Client: The target is a DUF1433 domain-containing protein from Staphylococcus epidermidis.

Target sequence: SKRQHYIDIQKKRIDLFFEENLDNYKTLKITETGKTPLGNYTIKGYINNNKKLNFLATLSSDSNYQFEDTISYPQEVGNMYKPPRSHKKFPSQIIKDKNLNENEYTADPPFIFGF

Starting minibinder: MTLEELTNKTIENAKKLATVTNPAQALALIFEFRSLKKQFTEAGASDEAIDAADELKGVAAQLHFEKVEKAHKEGDGYIDFKSLED

The two are predicted to dock like this:
Amino acid sequence: SKRQHYIDIQKKRIDLFFEENLDNYKTLKITETGKTPLGNYTIKGYINNNKKLNFLATLSSDSNYQFEDTISYPQEVGNMYKPPRSHKKFPSQIIKDKNLNENEYTADPPFIFGF
Amino acid sequence: MTLEELTNKTIENAKKLATVTNPAQALALIFEFRSLKKQFTEAGASDEAIDAADELKGVAAQLHFEKVEKAHKEGDGYIDFKSLED
């Protein structure tokens, strides 16, 4: 479905982000989706088969609803960032740096009723 | 904006972290610190200034996570969560 395709693509973008920027990152599972009153999409999940290492990614219009740089997490995930945190690479830069196919990492979001 | 103006704006936004009561306020601060980090970088600021803005974004991100979790526990409906189907 368009919804599942969009989620799968955002999962790939989040995977790129965690692989590049976290120490000891291994696996990613997406568990929930959400929409805020302001129309932002959210994707919730956890890493390393450990539900305490969970996160919430926010997908907003200023990145054309593609995961880029807005992610919320507890301290346990924050402690995993490779230092210095200011040197994080975001999915669009990682895609460019590795010559990946941008079309494989971008998808139109579902409209209101599918998310 | 000048580096001084960016620094002053960063300080003003940092003060707002102490008054956050809901997820929307925390998310707005994430966006503000993201913008400030970008503007510091474009203005050629020191690594220390860029790192400080990023650290504040991280604090806002942790607050946002906490406020979303609280709202979810209290059933206030801030985010309409939908479980993924297997």

Consultant: Every structure and mutation effect discussed here is a computed prediction, not a measurement.

Client: Binder R34, in helix 2, forms salt bridges with target D62 and D69, while loop residue K82 pairs backbones with target T33. R34I with K82I would impair recognition. True?

Consultant: Not true; predicted recognition improves, and this mutant becomes the parent. I34 rests against target D69 and T70. I82 keeps the backbone hydrogen bond and adds packing with target G114 and F115. Nonpolar contact may outweigh the lost salt bridges, but neither mutation can be credited alone.

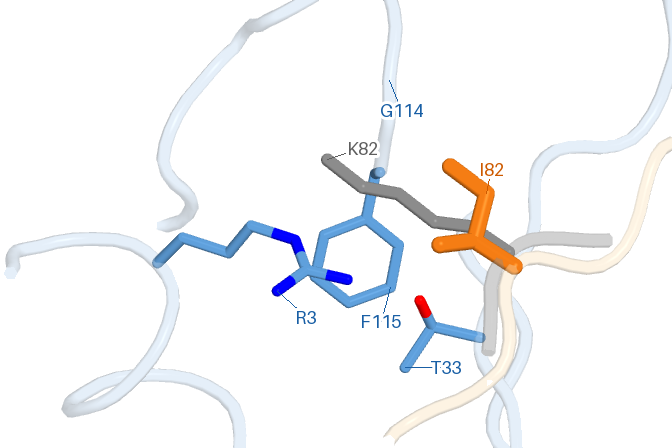
K82I, with the old side chain gray, the new one orange, and target R3, T33, G114 and F115 blue. Here and below, any dashes link polar atoms that lie close in one sampled model; the description keeps to bonds found in a majority of the models.

Client: L27, in helix 2, leans on target T58. Would L27I hurt the binder's grip?

Consultant: Yes, it is expected to weaken binding. I27 still meets T58, but distant contacts go, including binder I82 with target F115. Branching nearer the backbone may shift how the helix sits.

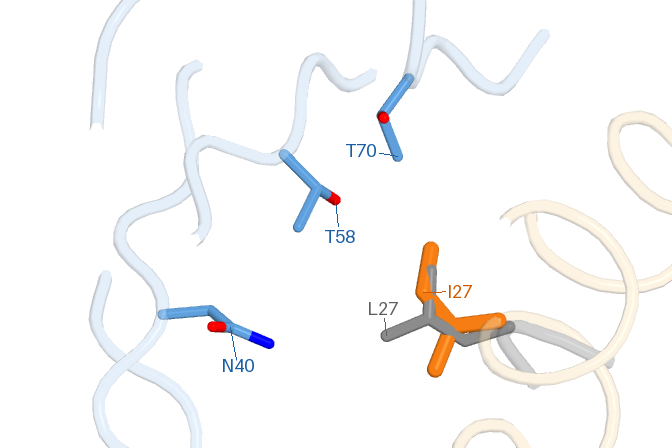
L27I beside target N40, T58 and T70.

Client: V68, in helix 3, touches target L56. I'm deciding whether to order V68E. Does it bind better or worse than the parent?

Consultant: Much worse; predicted binding drops sharply. E68 still reaches L56, but holding a charge against leucine probably means shedding water without compensation.

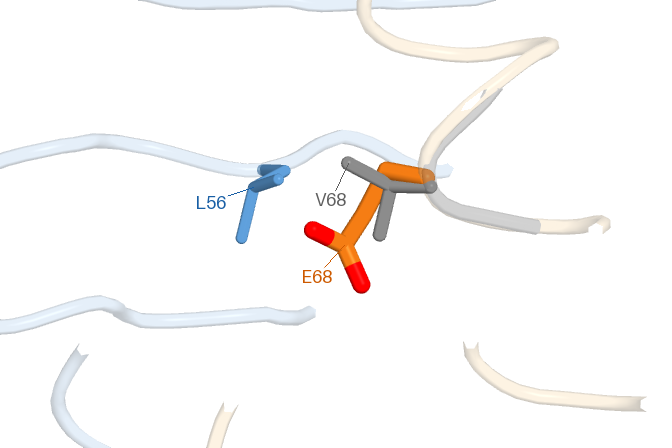
V68E beside target L56.

Client: F65, in helix 3, nestles among target N54, S72, Y73 and P74, and loop residue Y78 covers target T36 and P37. Does F65M with Y78W retain less affinity?

Consultant: Yes, far less in the prediction. M65 contacts target N54, F55 and L56, leaving S72 through P74, and W78 only grazes T36 and P37. Either poorer fit could be responsible.

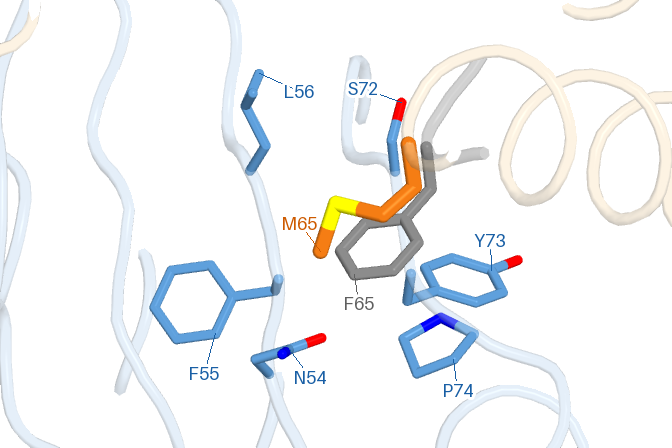
F65M among target N54, F55, L56, S72, Y73 and P74.

Client: K37, in helix 2, hydrogen-bonds to the backbone of target R85 and lies near target K88. Is K37F predicted to strengthen or weaken binding?

Consultant: To strengthen it, so this is the new parent. F37 lies against target S86, K88 and F90, and binder I30 and K38 pick up target T70 and F90, respectively. The gain probably comes from replacing repulsion between lysines with aromatic packing.

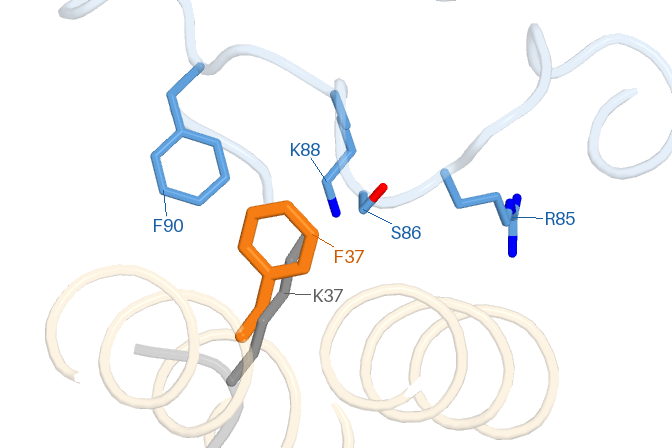
K37F beside target R85, S86, K88 and F90.

Client: A24, in helix 2, has no lasting target contact. A24Q would impair recognition. True?

Consultant: Not true; predicted recognition stays steady. Q24 finds no partner either, which likely explains it. The parent keeps alanine.

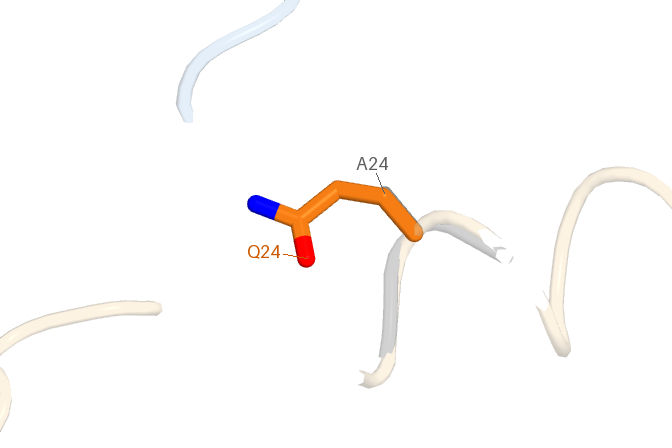
A24Q, with no target residue near enough to draw.

Client: Loop residue F81 sits against target E32, K44 and L56. Would F81Y hurt the grip?

Consultant: No, modelled binding holds steady, and the parent stays. Y81 keeps only E32, but binder I79 moves from target T36 to L56, and binder D80 pairs backbones with target K35. These shifts may cancel out.

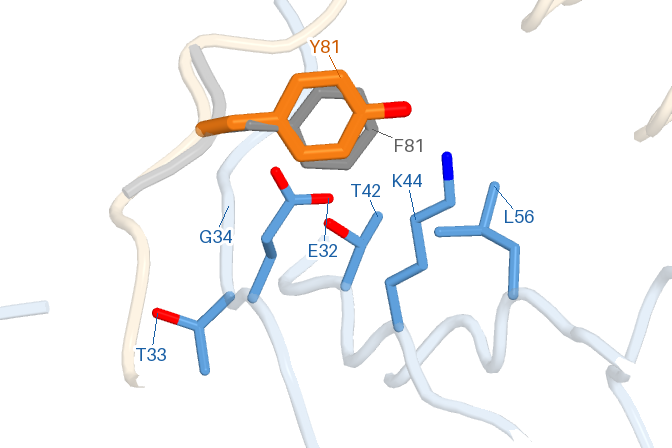
F81Y with nearby target residues, including E32, K44 and L56.

Client: Suppose F81Y comes with I82D, at the loop residue bonded to the backbone of target T33. Does that mutant retain less affinity than the parent?

Consultant: No, predicted affinity is about the same, and neither mutation is kept. D82 preserves that bond, which needs no particular side chain, and the loop contacts rearrange as with F81Y alone.

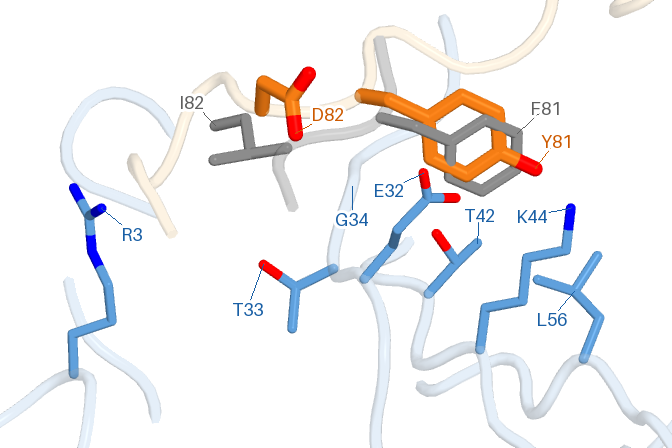
F81Y and I82D with target residues including R3, E32, T33 and L56.

Client: Next to I82 and its backbone bond, S83 just brushes target T31 and E32. Is I82D with S83N better or worse to order?

Consultant: Far worse for predicted binding. Neither new residue holds a stable target contact, and binder F37 leaves target S86 and K88. Releasing the loop may disturb the wider interface.

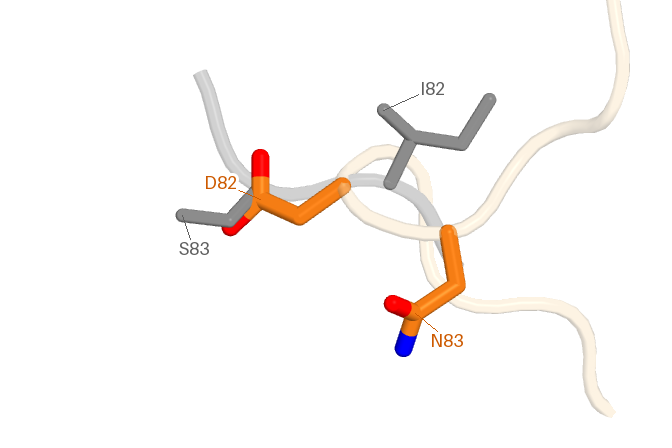
I82D and S83N, with the old binder laid onto the new pose and no target residue near enough to draw.

Client: And I82D alone, at that same link to target T33? Does it retain less affinity?

Consultant: Yes, predicted affinity falls steeply. D82 keeps the bond and even gains a salt bridge with target R3, yet binder I30, F31 and F37 each lose packing. Aspartate may favor a pose that unseats helix 2. It is tolerated alongside F81Y, though, so the cost seems to depend on the surrounding loop.

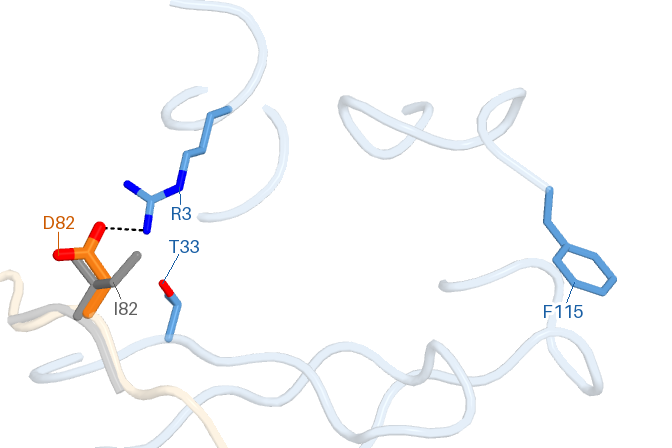
I82D beside target R3, T33 and F115.

Client: F65 now contacts target N54, F55, S72, Y73 and P74. Should F65D strengthen or weaken binding?

Consultant: It is predicted to weaken it greatly. No reliable bound arrangement emerges, so the new contacts are unknown. A short, charged side chain presumably cannot replace the ring's broad packing.

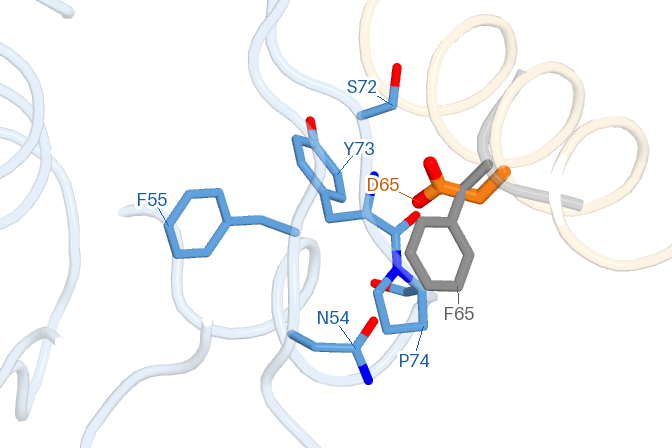
F65D laid onto the parent's pose, with target N54, F55, S72, Y73 and P74.

Client: T19, in helix 1, makes no consistent target contact. T19E would impair recognition. True?

Consultant: Not true; computed recognition is about the same. E19 also stays off the target, so its charge probably matters little. The parent is unchanged.

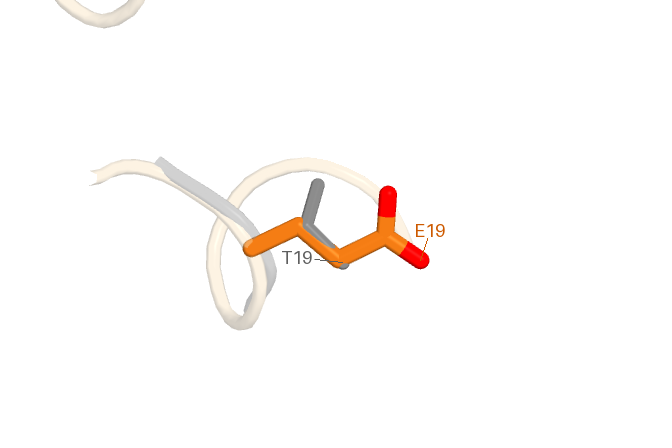
T19E, with no target residue close enough to show.

Client: Loop residue I79 rests on target G34 and T36. Would I79D hurt the grip?

Consultant: Yes, predicted binding weakens. D79 merely skims target K35 and T36, suggesting that this strand surface prefers a larger, nonpolar cover.

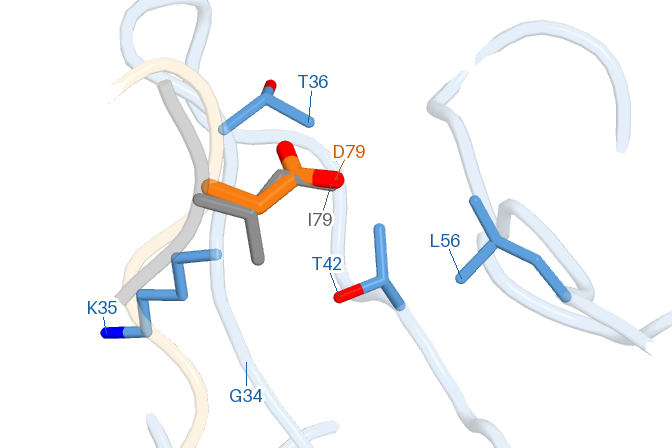
I79D with target residues including G34, K35 and T36.

Client: A45 sits in a loop without a regular target partner, while I82 bonds to target T33. Would A45G with I82D bind better or worse?

Consultant: Much worse, by prediction, with no dependable placement on the target. Glycine may add flexibility, but I82D alone is already costly, so A45G cannot be singled out.

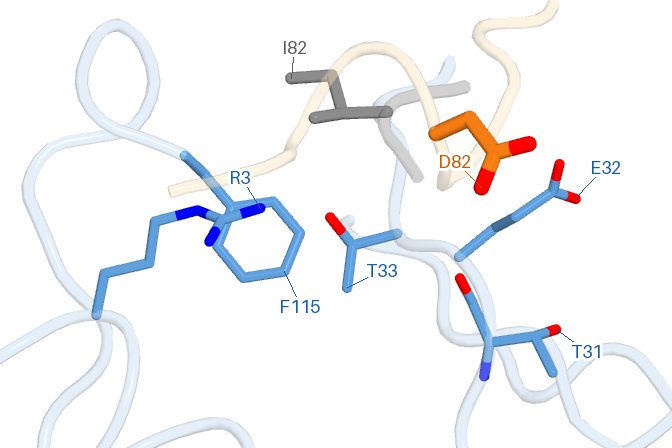
I82D laid onto the parent's pose, with target R3, T31, E32, T33 and F115.

Client: Back to L27, against target T58. Does L27F retain less affinity?

Consultant: Yes, it is expected to retain far less. F27 reaches target T36 and T42 as well as T58, but binder I30 loses target T70, and binder F37 loses target S86 and K88. The larger ring may lever helix 2 out of place.

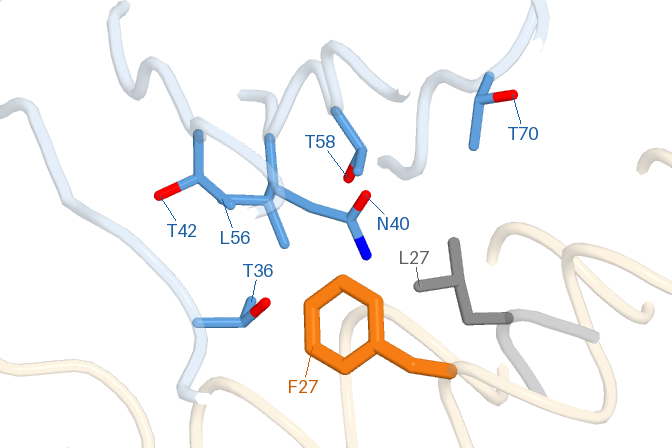
L27F with target residues including T36, T42, T58 and T70.

Client: In helix 3, D51 hydrogen-bonds to target S86 and the backbone of R85, and E55 leans on that arginine. Is D51H with E55D predicted to strengthen or weaken binding?

Consultant: To weaken it substantially. H51 hydrogen-bonds to target R85, while D55 forms a salt bridge with it and hydrogen bonds with target Y73 and Q75. However, binder L27 loses target T58, and binder I30 and F31 lose target T70. The new polar contacts seem to come at helix 2's expense, though the two mutations' effects cannot be separated.

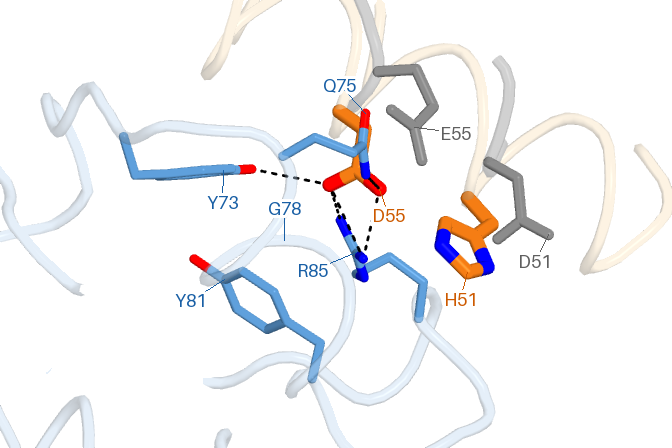
D51H and E55D, with the old binder laid onto the new pose, near target Y73, Q75, G78, Y81 and R85.

Client: Which design comes out best?

Consultant: The one carrying R34I, K37F and K82I, predicted to bind far better than the start, with a confidently modelled interface.

Its sequence: MTLEELTNKTIENAKKLATVTNPAQALALIFEFISLFKQFTEAGASDEAIDAADELKGVAAQLHFEKVEKAHKEGDGYIDFISLED

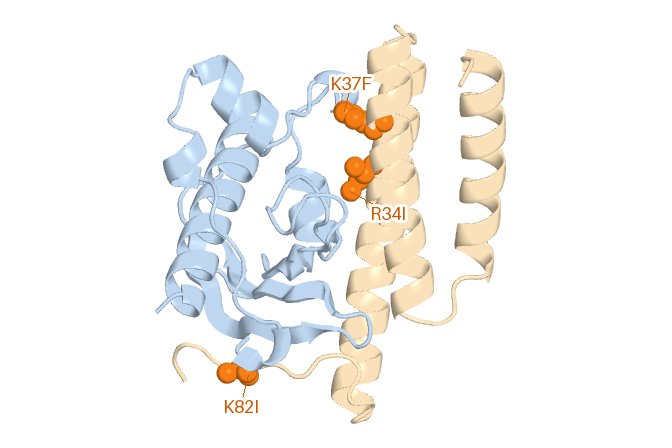
The whole final complex, with the target pale blue, the binder pale orange, and the R34I, K37F and K82I side chains as orange spheres.

Client: So what does this target want from a binder?

Consultant: The predictions favor a largely nonpolar face on helix 2: leucine at 27 against target T58, I30, F31 and I34 around target T70, and phenylalanine at 37 beside target K88 and F90. On helix 3, they favor aromatic F65 against target S72 through P74 and uncharged V68 against target L56, with D51 and E55 retained by target R85 and S86.

In the terminal loop, they favor nonpolar I79 and I82, and accept phenylalanine or tyrosine at 81. Binder I82 and L84 pair backbones with target T33 and T31, though L84's contribution is untested.

They argue against acidic residues at binder positions 65, 68 and 79, aspartate at 82 unless F81Y accompanies it, and isoleucine or phenylalanine at 27. Even a new salt bridge is a poor predicted trade when helix 2 loses its packing.